# An antibody Fv against a DUF3795 domain-containing protein

The starting design is an antibody Fv that sits across helices and loops of its target, a DUF3795 domain-containing protein. All structures and binding outcomes here are computed predictions, with no assay behind them.

Target: MNTELLAPCGLYCGVCGVYMTSRDNNQKLKDKLANAYGVTPEQIACKGCLSDEKFVYCQACGIRTCVMEKNYEGCHQCKDFPCKLIDDFPVPVGKKVILRSVPARKKLGTEKWVEEEENRYRCPHCSDQLFRGSRRCGSCKELVETD

Starting design: VH: QVQLQESGAELVRPGASVKLSCKASGYTDIDEEMNWVKQRPGQGLEWIGNIDTYTGKTNYNQKFKDKATLTVDKSSNTAYIQLSSPTSEDSAVYYCTRQLIIIVYWGQGTTLTVSA VL: DIQLTQSPALMSASPGEKVTMTCSASSSVSSIYWYQQKPRSSPKPWIYLTSFLVSGVPARFSGSGSGTSYSLTISSMEAEDAATYYCQQWNDYPGTFGGGTKLELK

Modelled complex:
Amino acid sequence: MNTELLAPCGLYCGVCGVYMTSRDNNQKLKDKLANAYGVTPEQIACKGCLSDEKFVYCQACGIRTCVMEKNYEGCHQCKDFPCKLIDDFPVPVGKKVILRSVPARKKLGTEKWVEEEENRYRCPHCSDQLFRGSRRCGSCKELVETD
Amino acid sequence: QVQLQESGAELVRPGASVKLSCKASGYTDIDEEMNWVKQRPGQGLEWIGNIDTYTGKTNYNQKFKDKATLTVDKSSNTAYIQLSSPTSEDSAVYYCTRQLIIIVYWGQGTTLTVSA
Amino acid sequence: DIQLTQSPALMSASPGEKVTMTCSASSSVSSIYWYQQKPRSSPKPWIYLTSFLVSGVPARFSGSGSGTSYSLTISSMEAEDAATYYCQQWNDYPGTFGGGTKLELK
């Protein structure tokens, strides 16, 4: 289990499109994601939320900072969840995932939660790994719905 | 790159139905949502509605529900807006937009003039 | 539907002045998008996710806010900043726009 992928906010980085694309050096998907995020393909680079190389939109994260200042591993250990930082999460689809995922990590524990997040983002047609937010499997091209 | 090419300017008489088009290029798949936005001369932006280009599911601003009909032709990667019974109040620039994950791409706009 | 109210509708500023305009939502939203529009041009993406500048947008621009109250700030007005600015929310369908703030060079 790569602990640098354990985003405190519950958006597990192992199923993040930017992380997966960077890990796999997938130039075609880098170009597509760059257009979608309004950045250059070279900026589609990330080694995880808790790593020293983070995607540009993740470099200054108030949720990560809050969790680290409290010496927690994640928001699942905070009695105030969901708090104003979660309520103000700037991407509405991401906020909906956080509200599901943080309680799941609390209930299951981190290792089981990682397994469940990875399984949730698998194509029901061909079992290949999807990234969070995808509407189409990159392998079999079938439409998918994961959230 | 993602490009949106809208149909050319239209001049129509009141009551003559009109259909504007927006073709997505640079990709062969229009599997995201296409939105339509109205802007009257010297006025602000009004969201008309959108269409999921794969399923055909639509959402309309209530103000435009009886005015606009959104459709898509997947084979040509083209989205359409049809305006019923146009009046002078429908004279505007009509933009199509395509939202990806974060960024929103805009077409160049189509000017519709409804003459008396 | 979520209604966005922009204030002021019209304002002017001299070169070098700080400019702040607001966007108020009828119910809480997670973020606001901002667009700049000049005459005879389509709106241009300007700020995404409340505070992230689109590539190429000058650093003098910033966005802030949360819940129902958001703002766009220009730290030091320049002539090229004269334009109409629109806010938009994508929290819920429909992705509604504010009425716009026209910023003129004084």
């Amino acid at each position: 289990m790569n602990t640098e992928l354990l985003a405190p906010c519950g958006l597990y980085c192992g199923v993040c499109g930017v992380y997966m694309t960077s890990r796999d050096n997938n130039q075609k998907l880098k170009d597509k994601l760059a257009n979608a995020y309004g950045v250059t393909p070279e900026q589609i680079a990330c080694k995880g939320c808790l790593s020293d190389e983070k995607f540009v939109y993740c470099q200054a994260c108030g949720i990560r900072t809050c969790v680290m200042e409290k010496n927690y591993e994640g928001c699942h250990q905070c009695k105030d969840f969901p708090c104003k930082l979660i309520d103000d999460f700037p991407v509405p689809v991401g906020k909906k995932v956080i509200l599901r995922s943080v309680p799941a990590r609390k209930k299951l524990g981190t290792e089981k939660w990682v397994e469940e997040e990875e399984n949730r983002y698998r194509c029901p047609h061909c079992s290949d790994q999807l990234f969070r937010g995808s509407r189409r499997c990159g392998s079999c091209k079938e439409l998918v719905e994961t959230d | 790159q993602v490009q949106l090419q809208e149909s050319g300017a239209e001049l129509v008489r009141p009551g003559a139905s009109v259909k504007l088009s927006c073709k997505a290029s640079g990709y062969t798949d229009i599997d995201e949502e296409m939105n339509w936005v109205k802007q009257r001369p010297g006025q602000g932006l009004e969201w008309i509605g959108n269409i999921d280009t794969y399923t055909g599911k639509t959402n309309y601003n209530q103000k435009f529900k009886d005015k606009a009909t959104l459709t898509v032709d997947k084979s040509s990667n083209t989205a359409y807006i049809q305006l019923s019974s146009p009046t002078s109040e429908d004279s505007a620039v009509y933009y199509c937009t395509r939202q990806l994950i974060i960024i929103v791409y805009w077409g160049q706009g189509t000017t519709l003039t409804v003459s008396a | 539907d979520i209604q966005l109210t922009q204030s002021p509708a019209l304002m002017s500023a001299s070169p070098g002045e700080k400019v702040t305009m607001t966007c108020s939502a009828s119910s809480s939203v997670s973020s606001i998008y901002w667009y700049q529009q000049k005459p005879r041009s389509s709106p241009k993406p300007w700020i995404y996710l409340t505070s992230f500048l689109v590539s190429g947008v000058p650093a003098r621009f910033s966005g802030s806010g949360s819940g129902t109250s958001y703002s766009l700030t220009i730290s030091s007005m320049e002539a090229e900043d004269a334009a109409t600015y629109y806010c938009q929310q994508w929290n819920d369908y429909p992705g509604t726009f504010g009425g716009g703030t026209k910023l003129e060079l004084k």

Numbering runs sequentially along each chain. H: and L: mark the binder's heavy and light chains, and target residues have no prefix.

CDR-H3 lies against A36, Y37 and Y57, with backbone hydrogen bonds to A36. In CDR-H2, H:D52 forms a salt bridge with R135 and H:Y54 rests on L143. The light chain covers P90, V91 and Y57. Each variant is made from the current lead, initially this design, and compared with it.

## CDR-L1 and the heavy-chain loops near R135

L:S31N is computed to be unfavorable. The serine rests on P90 and hydrogen-bonds to its backbone, whereas the asparagine variant cannot be placed with confidence. The larger amide may fit poorly so close to the target's main chain.

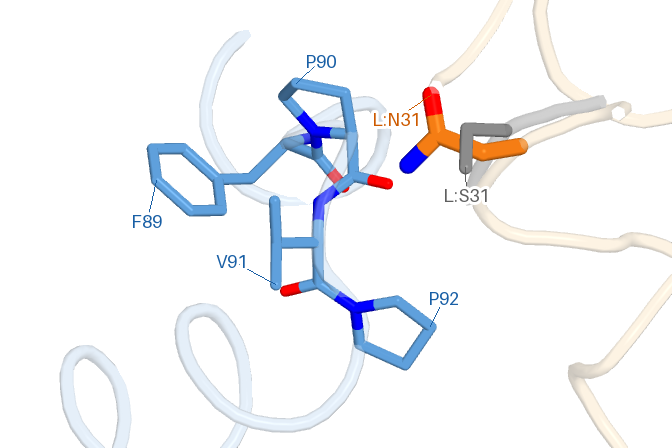
L:S31N near F89, P90 and V91, overlaid on the earlier pose, with the old side chain gray, the new one orange and target residues blue. The close-ups each come from a single predicted structure, whose polar contacts are dashed; some don't hold up in repeat predictions, and the text doesn't count them.

The pair H:D29N/H:D52F comes out strongly unfavorable in the computation. H:D29 has no stable contact at this stage, while H:D52 pairs with R135. The variant sheds both negative charges and has no reliable pose, so neither swap can be blamed individually.

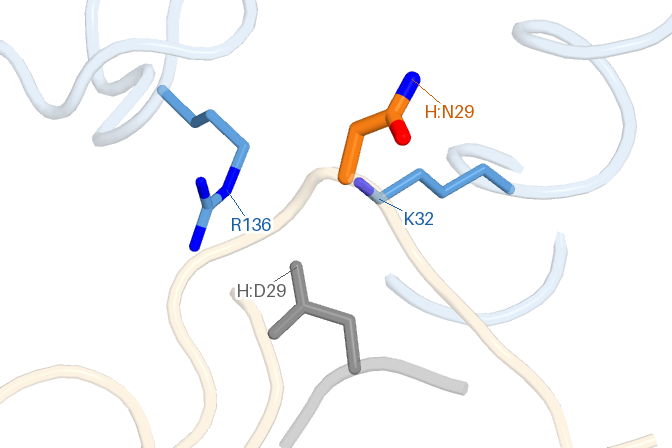
H:D29N near K32 and R136, overlaid on the earlier pose.

H:Y54L is computed to be favorable and becomes the current lead. The tyrosine packs against L143; leucine keeps that contact and adds R135. A compact aliphatic group plausibly nestles better between the target's leucine and the hydrocarbon stem of the arginine.

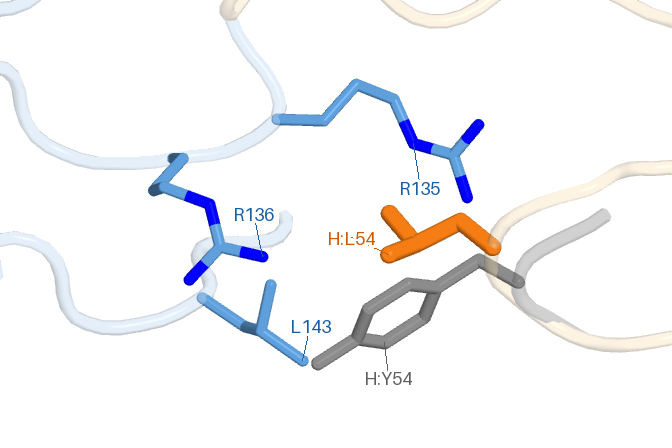
H:Y54L beside R135, R136 and L143, with the old binder laid onto the new pose.

For H:D52Y/L:S30Y, the computed effect is heavily unfavorable. Tyrosines replace the aspartate that pairs with R135 and a serine that sits against P90, and the binding pose becomes uncertain. Either ring could crowd the interface.

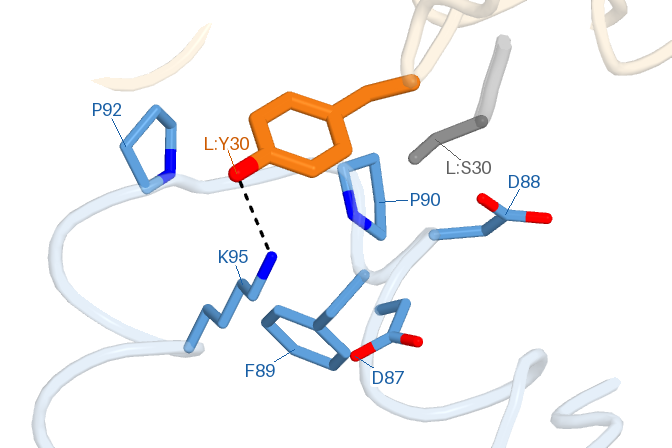
L:S30Y near D87, D88, F89 and P90.

On its own, H:D52W is computed to be unfavorable. The salt bridge to R135 disappears, and the indole finds no lasting contact in return. Every aromatic tried here has now appeared in a poorer variant, though only tryptophan is tested alone.

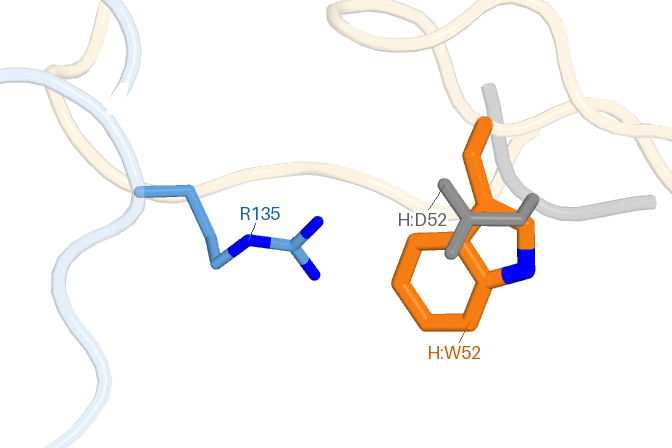
H:D52W beside R135.

H:D31E makes essentially no computed difference, so the aspartate stays. Both acids only graze R135, and the extra methylene brings no firmer contact.

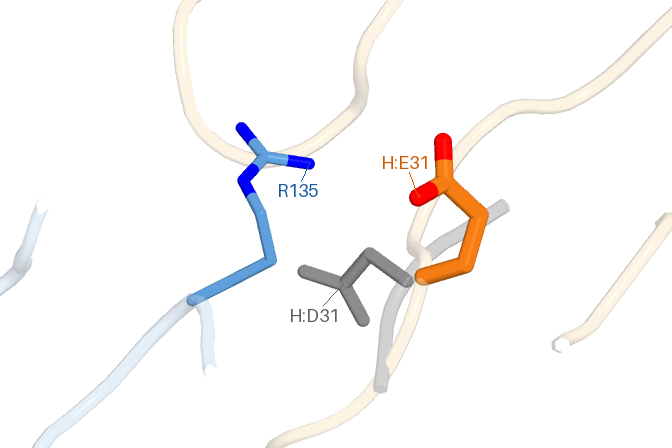
H:D31E beside R135.

## CDR-H3 at the A36 helix

The computation finds H:I103P favorable, and the proline is carried forward. Isoleucine packs against A36, Y37 and G38 and makes a backbone hydrogen bond with A36. Proline, which has no amide hydrogen, loses that bond but keeps the packing. Its ring may hold the loop in a suitable shape, although the contacts alone do not explain the gain.

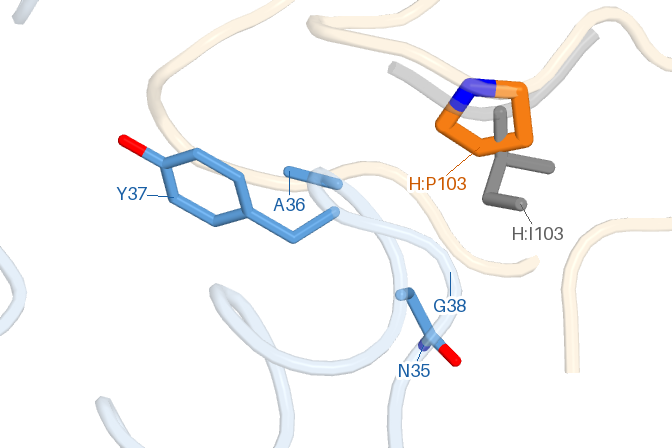
H:I103P against N35, A36, Y37 and G38.

## CDR-H1, CDR-H2 and their neighbors

H:T53V is computed to be about neutral and is not kept. Neither threonine nor the similarly shaped valine engages the target consistently.

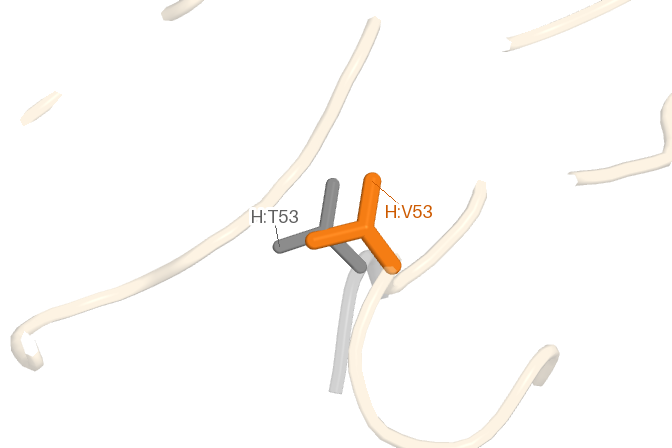
H:T53V, with no target residue close enough to draw.

Together, H:T28S/H:D52T are computed to be favorable, and both enter the current lead. H:T28 gives up its packing on K32, H:D52 gives up its salt bridge, and neither replacement holds a stable contact.

The light chain's contacts change too: L:S30 gains packing on D88, L:S31 loses its hydrogen bond and packing with P90, and L:L49 leaves V91. This suggests that the Fv settles a little differently, but the variant cannot apportion credit between the swaps.

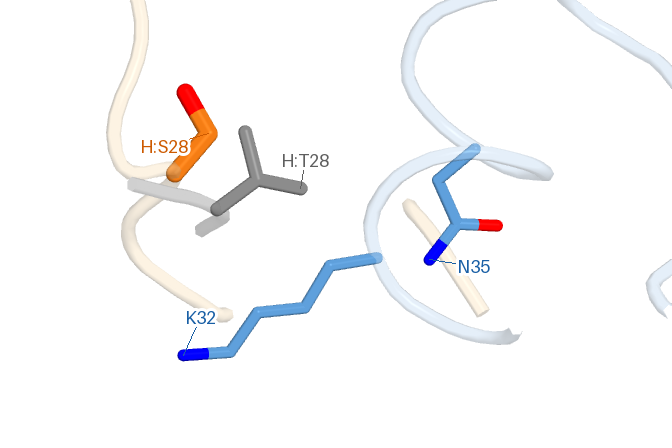
H:T28S near K32 and N35.

H:I30L registers as unfavorable in the computation. Both isomers pack on F131, so the contacts offer no explanation. Isoleucine's β-branched shape may simply fit better.

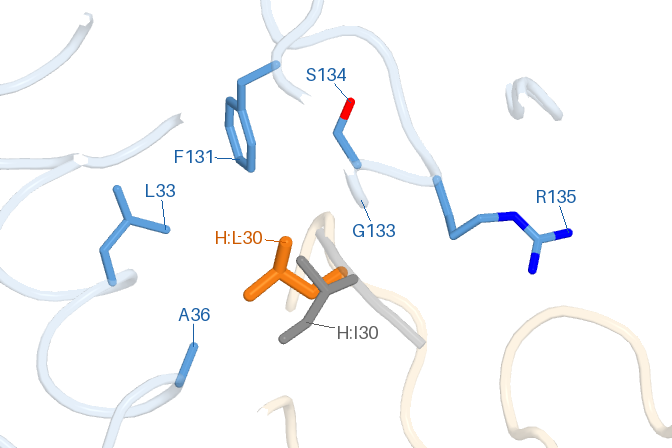
H:I30L among L33, A36, F131 and R135.

The double swap H:L54I/H:I101V is computed to be unfavorable. H:I54 still touches R135 and L143, and H:V101 retains the backbone bond with A36 and the packing on A36 and Y37. Meanwhile, L:S30 trades D88 for a hydrogen bond to the F89 backbone, and L:S31 regains its hold on P90. Altered branching or a lost methylene could loosen the packing, but the two effects cannot be separated.

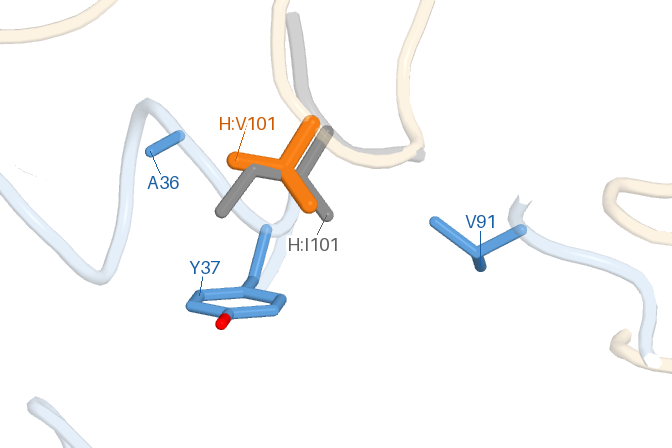
H:I101V near A36, Y37 and V91.

Reverting with H:T52D is computed to be unfavorable. The salt bridge to R135 returns, as do the contacts of L:S31 with P90 and L:L49 with V91, while L:S30 loses D88.

This isolates the position: with H:S28 present, threonine is preferred to aspartate despite making no stable contact. Since tryptophan also lacks the bridge and fares worse than aspartate, removing the charge is not enough. A small neutral residue may allow a better overall seating.

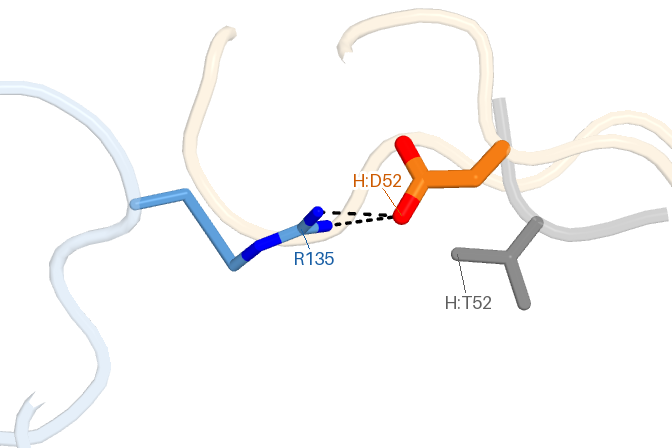
H:T52D beside R135.

H:D31N carries a large computed penalty. In the current lead, H:D31 has progressed from grazing R135 to packing against it and forming a salt bridge. Asparagine loses these contacts and makes a backbone hydrogen bond with G133 instead. H:T53 picks up a hydrogen bond to R135, and H:D29 loses its packing on R136.

Because the amide is nearly the same size as the acid, charge is the likely issue. That fits the earlier tolerance of glutamate.

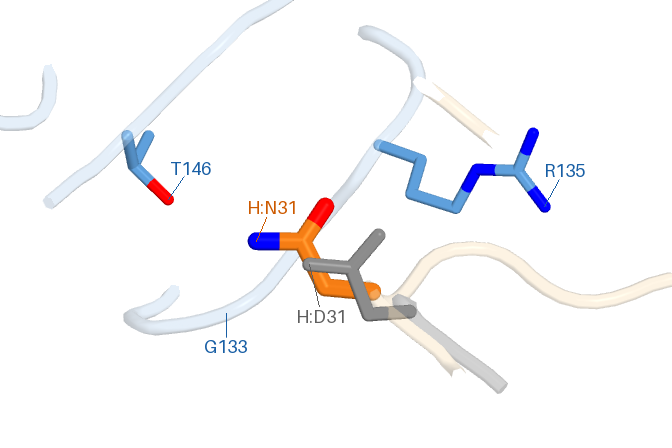
H:D31N near G133, R135 and T146.

## CDR-L2 beside P90

L:L49E is computed to be strongly unfavorable. The leucine only brushes P90, yet with glutamate the complex has no dependable pose. A carboxylate beside the largely nonpolar P90, V91 and Y57 would probably shed water without finding a countercharge.

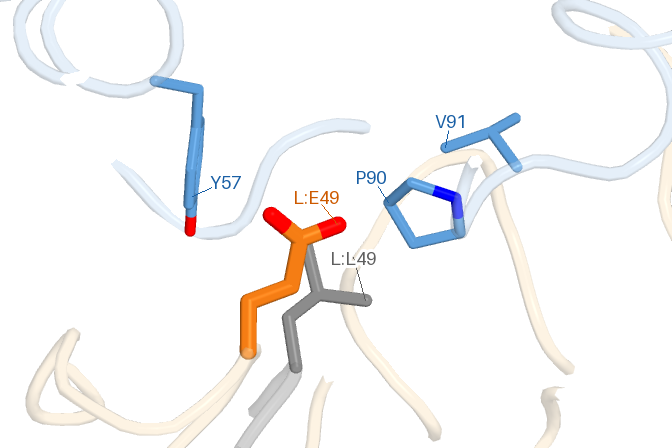
L:L49E near Y57, P90 and V91.

## What the target wants from a binder

The best design carries H:T28S/H:D52T/H:Y54L/H:I103P. Its predicted binding is far more favorable than the starting design's, and its interface is modelled with confidence.

Final design: VH: QVQLQESGAELVRPGASVKLSCKASGYSDIDEEMNWVKQRPGQGLEWIGNITTLTGKTNYNQKFKDKATLTVDKSSNTAYIQLSSPTSEDSAVYYCTRQLIIPVYWGQGTTLTVSA VL: DIQLTQSPALMSASPGEKVTMTCSASSSVSSIYWYQQKPRSSPKPWIYLTSFLVSGVPARFSGSGSGTSYSLTISSMEAEDAATYYCQQWNDYPGTFGGGTKLELK

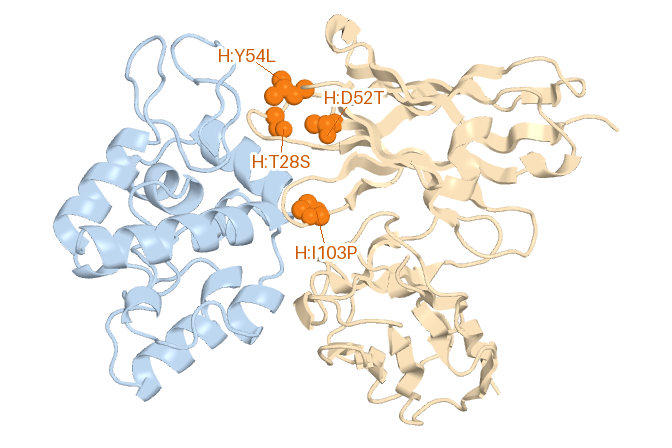
The final complex, with the target pale blue, the binder pale orange and the side chains changed from the start as orange spheres.

The predictions favor a hydrophobic CDR-H3, H:L100 through H:P103, laid over A36 and Y37. H:I101 and H:I102 make backbone hydrogen bonds with A36, and proline is preferred to isoleucine at the end of that stretch. Alongside, H:Y105 hydrogen-bonds to the N35 backbone, while H:I102 and L:F52 pack on Y57.

At the R135 loop, the predictions favor acids and aliphatic side chains in particular places. H:D31 supplies the charge opposite R135, and H:D29 pairs with K32 while bonding to the R135 backbone. H:I30 suits F131, H:L54 suits R135 and L143, and H:T52 does better small and neutral than as a salt-bridging aspartate.

Near D88 and P90, they favor keeping the small L:S30 and L:S31 and the nonpolar L:L49. The changes to avoid are neutralizing H:D31, putting a charge at L:L49, exchanging H:I30 for leucine or L:S31 for asparagine, and placing a bulky aromatic at H:T52.